Mutating a minibinder against a Roseivirga secretin/TonB short N-terminal domain

The most distinctive residue of this site was a phenylalanine at the very end of the target chain, a large oily ring beside strands and loops studded with lysine and arginine. The target was a Secretin/TonB short N-terminal domain-containing protein from Roseivirga, possibly just one domain of it, and the binder was an 83-residue helical miniprotein. Every structure here was modelled, and every binding outcome was a prediction from those models rather than a measurement.

Target: MFFTQEKTDYLSKEVTISFSDMPVKDALRKLEGELEGLVFVYSPSSFNSDRKINLSFKKVALREVLAEIFKSDDLIFQARRHKVILKPKNPDRF

Starting binder: MRRLIRKLKRLRNRLKRLIKNNPFLLEYYERTGLYTLNEFVAEAEAAIAAGEAGGEEAEEELEDMIEILEFVIKAAEALIKKQ

That terminal ring was the target's F94. In the starting model, the binder's fourth helix ran past it and across the target's strands, while the second helix and following loop met the target's Y42 and P44. This design was the first lead, and each mutant was made from the current lead and compared with it.

1. Carrying F to D at position 71, the binder was predicted to bind far worse than the current lead. This fourth-helix phenylalanine had nestled among the target's V41, Y42, I85, K87 and F94. With aspartate, no reliable complex emerged, probably because a short, charged side chain could not cover that largely hydrophobic patch. The mutation was dropped.

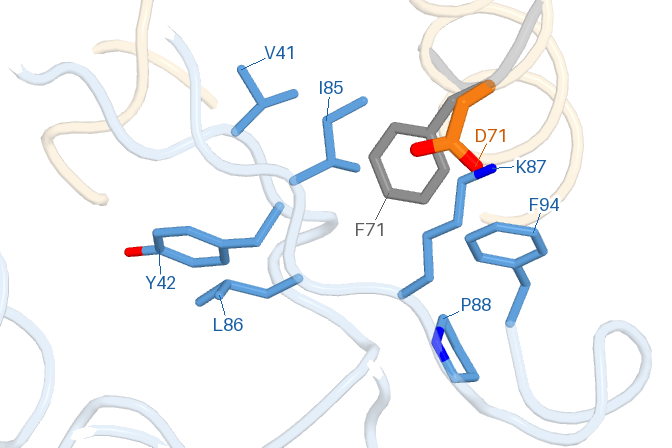
F to D at position 71, laid onto the earlier pose near target V41, Y42, I85, K87 and F94, with the old side chain gray, the new one orange and target residues blue. Each close-up shows one of several predicted models, with close polar atoms joined by dashes; a bond that most other predictions lack is treated as absent in the text.

2. The thing to know about L to P at position 34 was that it left the predicted interaction about the same. Proline rested against the target's Y42 as leucine had, suggesting that this binder loop could accept a stiffer residue. The lead stayed unchanged.

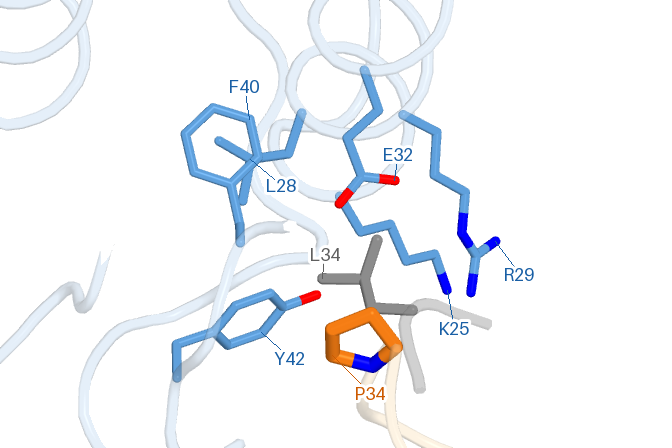
L to P at position 34, with target R29, E32 and Y42.

3. Introducing L to E at position 34, E to T at position 43 and I to V at position 68 brought no real shift in predicted binding. The loop glutamate formed a salt bridge with the target's R29, but sat near its like-charged E32. The third-helix threonine gave up a bridge to the target's K83, and the fourth-helix valine only grazed the strands. Gains and losses may have cancelled, and none of the mutations was kept.

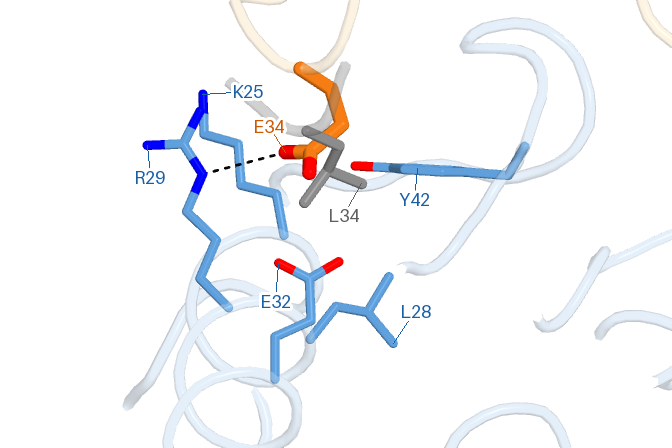
L to E at position 34, with target R29, E32 and Y42.

4. The variant with R to K at position 14 was expected to engage the target about as strongly as the current lead. Neither side chain made lasting contact from this spot on the first helix, and the positive charge was preserved. Arginine stayed.

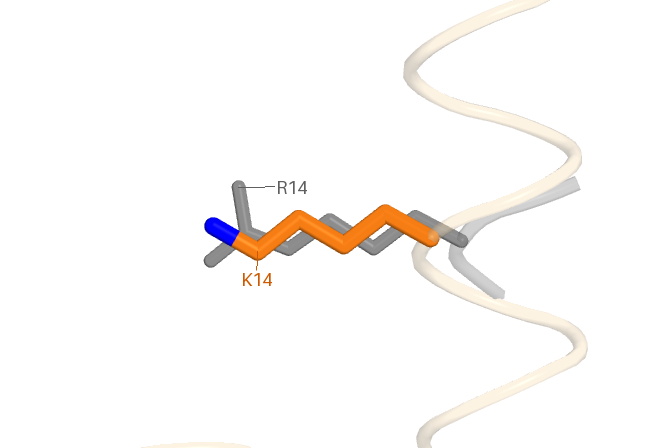
R to K at position 14, with no target residue close enough to be drawn.

5. For T to M at position 32, L to W at position 34 and I to Q at position 68, the computed verdict was looser binding. Tryptophan hydrogen-bonded to the target's Y42 and reached P44, but the second-helix methionine left P44, as did the binder's Y28. Glutamine lost isoleucine's contact with the target's K83, and the fourth helix loosened around F94. Those losses may have outweighed the gains, and the set was dropped.

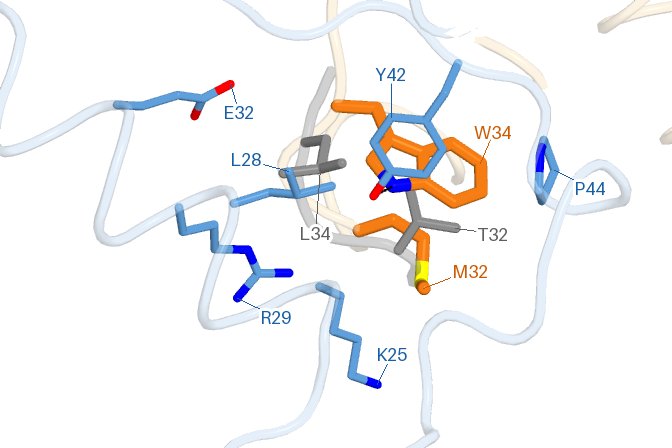
L to W at position 34 and T to M at position 32, with target R29, Y42 and P44.

6. Carrying T to H at position 32, the binder was predicted to bind far better than the current lead. Histidine kept threonine's contact with the target's P44 and added backbone hydrogen bonds with its Y42 and S49. Nearby, the binder's R31, L34 and Y35 gained contacts with the target's helical K25, R29 and E32, respectively. The compact polar ring seemed to seat this whole stretch more snugly. This mutant became the lead.

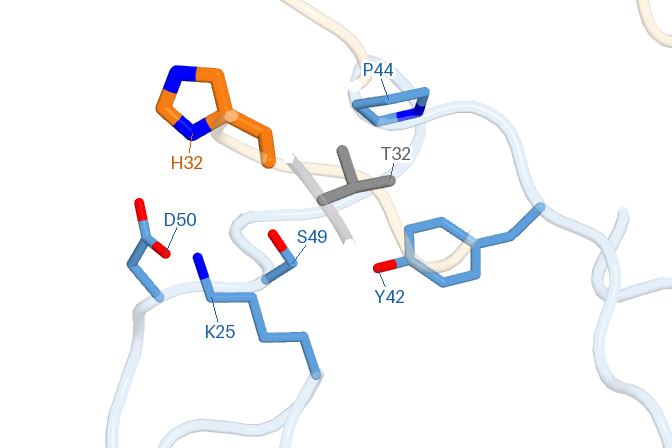
T to H at position 32, with target Y42, P44 and S49.

7. The thing to know about F to E at position 40 was that it weakened the predicted interaction. This third-helix ring had leaned on the target's V41. Glutamate traded that for a salt bridge with the target's K83, while the binder's H32 lost its bond to Y42. An exposed ion pair was apparently poor compensation for hydrophobic cover, so phenylalanine stayed.

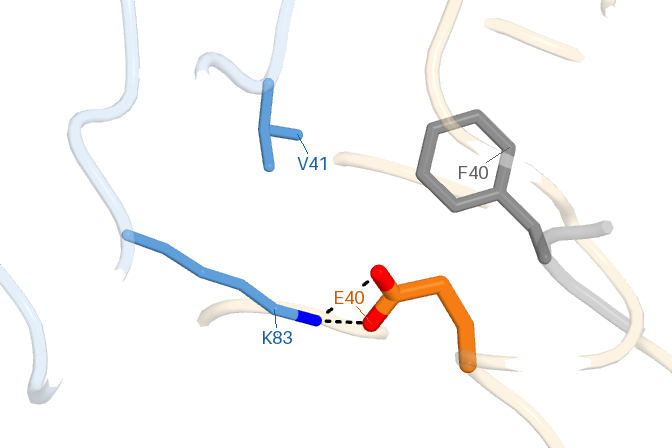
F to E at position 40, with target V41 and K83.

8. Introducing Y to F at position 28, Y to F at position 29 and E to D at position 43 brought a large decline in predicted binding. On the second helix, F28 still met the target's P44, but F29 left it and merely brushed Y42. Aspartate preserved the bridge to the target's K83. The binder's R31, H32 and Y35 lost hydrogen bonds, so these conservative swaps may together have unsettled that stretch. All were dropped.

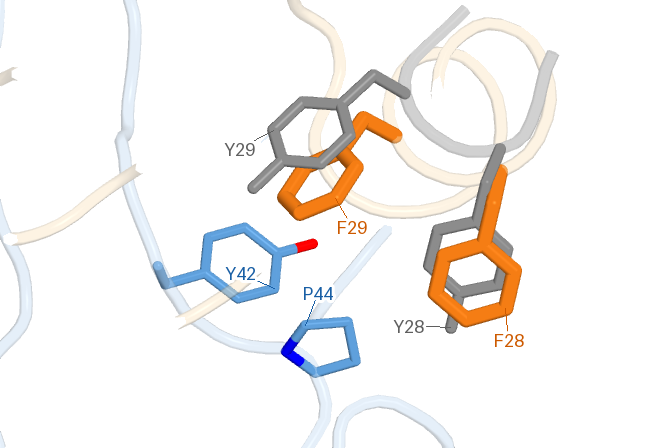
Y to F at positions 28 and 29, with the old binder laid onto the new pose near target Y42 and P44.

9. The variant with L to F at position 34, F to I at position 71 and K to L at position 74 was expected to engage the target far less strongly than the current lead. The original loop leucine had touched the target's R29 and Y42, and both fourth-helix residues had touched F94. No dependable complex was found. Losing the ring at 71 was a plausible cause, though it was not isolated here, and the lead stood.

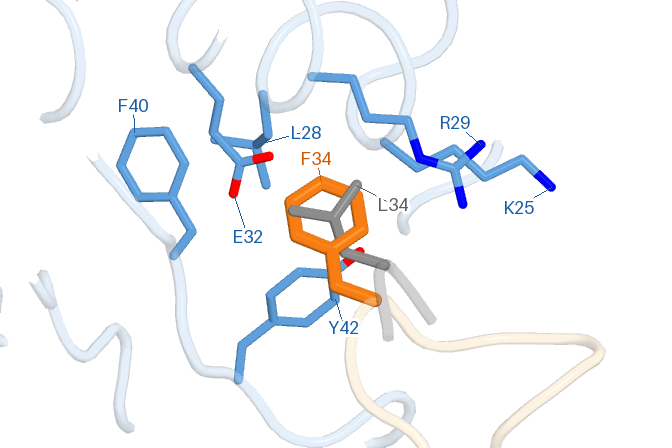
L to F at position 34, with target L28, R29, E32 and Y42.

10. For Y to W at position 29, G to T at position 33 and L to N at position 79, the computed verdict was tighter binding. Tyrosine had met only the target's P44, whereas tryptophan spread across Y42, S43 and P44. Threonine settled against Y42 and P44, which the loop glycine had only skimmed. On the fourth helix, asparagine replaced a nonpolar contact with the target's S45 by hydrogen bonds to S43 and S45, a natural match for serines. Credit could not be divided, and all three entered the lead.

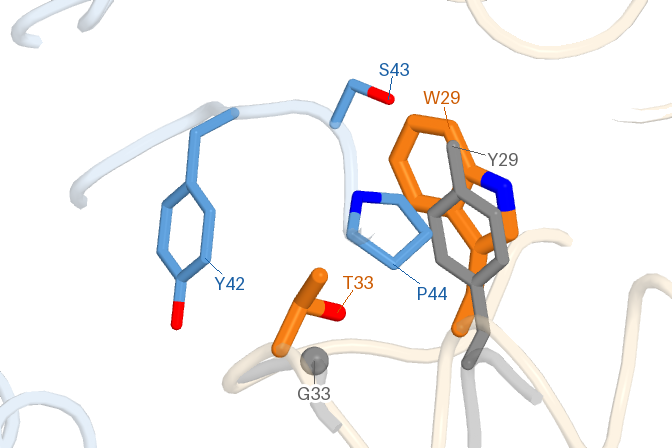
Y to W at position 29 and G to T at position 33, with target Y42, S43 and P44.

11. Carrying W to E at position 29, the binder was predicted to bind far worse than the current lead. The broad ring had covered the target's loop from Y42 to P44, and without it the model found no trustworthy arrangement. That uncharged surface probably offered a carboxylate little to repay the loss of its surrounding water. Tryptophan stayed.

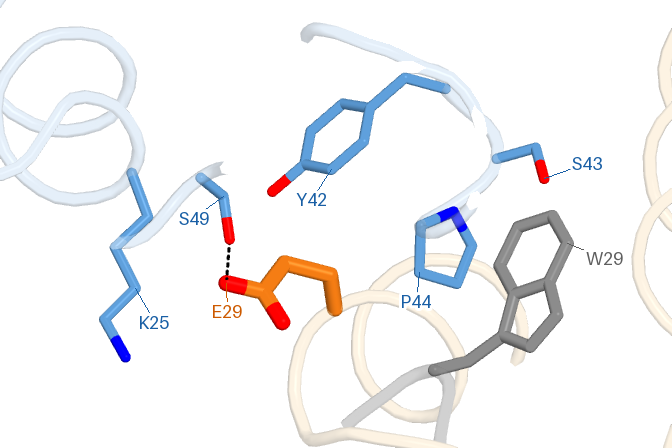
W to E at position 29, with target Y42, S43 and P44.

12. The thing to know about R to E at position 31, E to V at position 67 and V to L at position 72 was that together they strengthened the predicted interaction. The second-helix glutamate kept only a faint contact with the target's K25. On the fourth helix, valine still lay against the target's R80, whose salt bridge was taken up by the binder's D64. The longer leucine reached the target's V41 properly, as did the binder's I68. Fuller hydrophobic cover was a plausible explanation, and all three joined the lead.

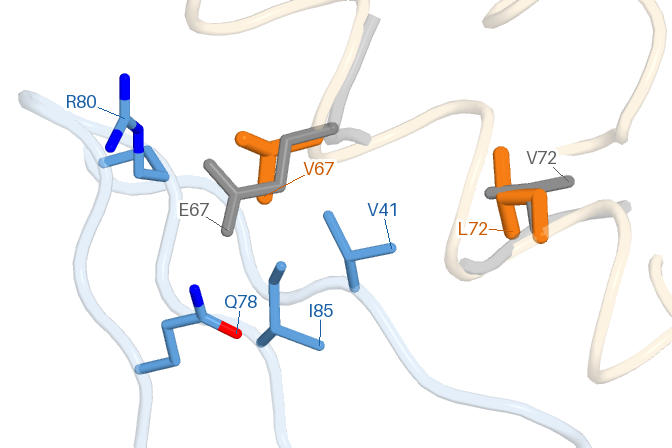
E to V at position 67 and V to L at position 72, with target V41, R80 and I85.

13. Introducing V to E at position 67, I to E at position 68 and A to W at position 75 brought a large decline in predicted binding. These fourth-helix residues all found target partners: E67 hydrogen-bonded to Q78, E68 bridged to R80 and K83, and W75 bonded to S43. But position 68 lost the target's V41, the binder shifted, and its H32 and T33 lost contacts with the target's loop. Added charge and bulk may have displaced it, and the set was dropped.

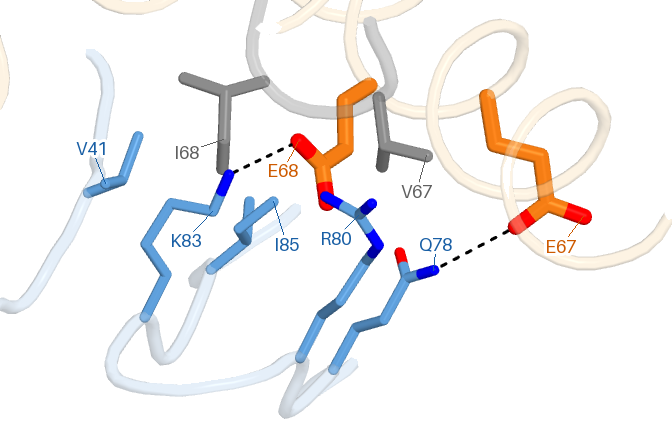
I to E at position 68 and V to E at position 67, with target V41, Q78, R80 and K83.

14. The variant with F to W at position 24, L to S at position 34 and N to Q at position 79 was expected to engage the target far less strongly than the current lead. Position 24, on the second helix, stayed clear of the target. Leucine had by now tucked among the target's K25, L28, R29, E32 and F40, of which little serine retained only R29. The longer glutamine lost asparagine's hydrogen bonds to the target's S43, S45 and F94 backbone. Either loss could have mattered, and nothing was kept.

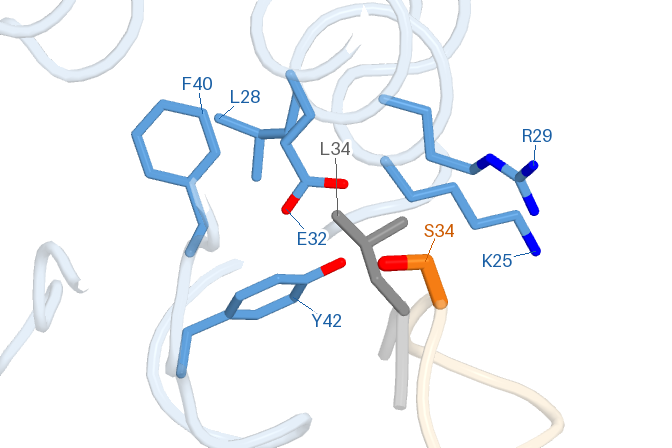
L to S at position 34, with target K25, L28, R29, E32 and F40.

15. For Y to W at position 35, E to V at position 60 and F to E at position 71, the computed verdict was looser binding. The loop tryptophan kept a hydrogen bond to the target's E32, and the fourth-helix valine still met R81. Glutamate bridged to the target's K87 but abandoned V41, Y42 and F94, again suggesting that charge could not replace this ring. The lead was retained.

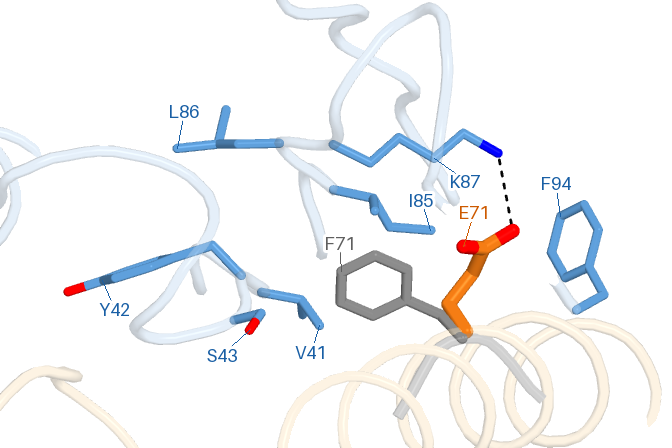
F to E at position 71, with target V41, Y42, I85, K87 and F94.

16. Carrying W to M at position 29, V to D at position 67 and K to N at position 82, the binder was predicted to bind far worse than the current lead. Methionine only skimmed the target loop that tryptophan had covered, and aspartate left the target's R80. Near the binder's end, asparagine lost lysine's hydrogen bonds to the backbone of the target's D92 and F94, perhaps for lack of reach. With no single cause separable, all were dropped.

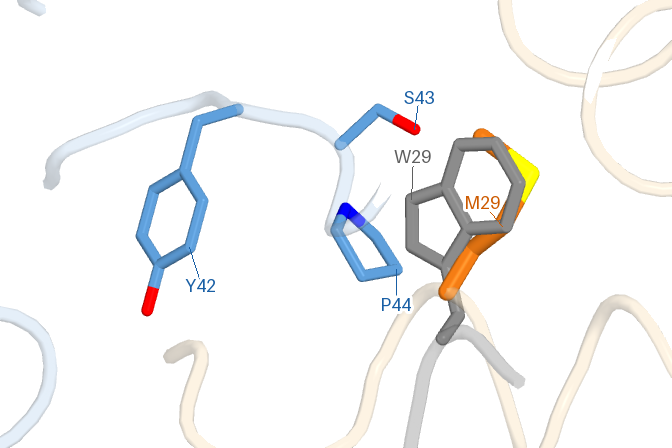
W to M at position 29, with target Y42, S43 and P44.

The best design overall was mutant 12, which accumulated W29, E31, H32, T33, V67, L72 and N79. It was predicted to bind far better than the start, through a confidently modelled interface.

Final binder: MRRLIRKLKRLRNRLKRLIKNNPFLLEYWEEHTLYTLNEFVAEAEAAIAAGEAGGEEAEEELEDMIVILEFLIKAAEANIKKQ

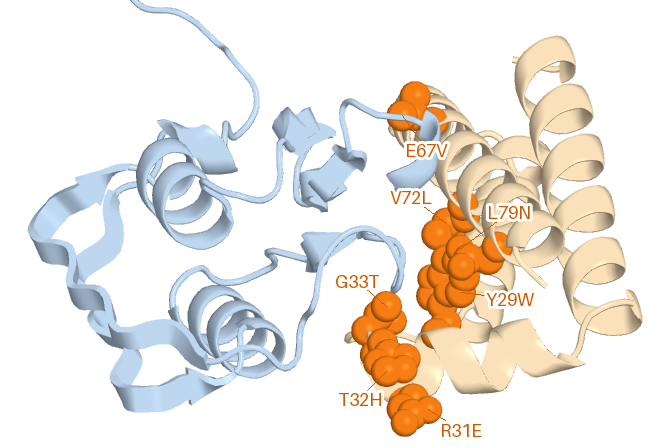
The whole final complex, with the target pale blue, the binder pale orange and side chains that differ from the start as orange spheres.

So what did this target want? The predictions favored large aromatic rings at two binder positions: F71 among the target's V41, Y42, I85 and F94, and W29 over its S43 and P44. They favored histidine at 32, the clearest gain from a single mutation, and phenylalanine at 40 against the target's V41.

With less certainty, since these changed only in groups, they favored aliphatic I68 and L72 over the target's V41, a small T33 against its Y42 and P44, and N79 and K82 as hydrogen-bonding partners for its serines and tail. Leucine at 34 fitted against the target's helix, though the starting design had tolerated alternatives. The binder's acidic E43 and D64 paired with the target's K83, R80 and R81.

Above all, the predictions argued against putting acids in place of the rings at 29, 40 and 71. Despite the target's many positive charges, the modelled binder fared worse whenever it traded one of those rings for a salt bridge.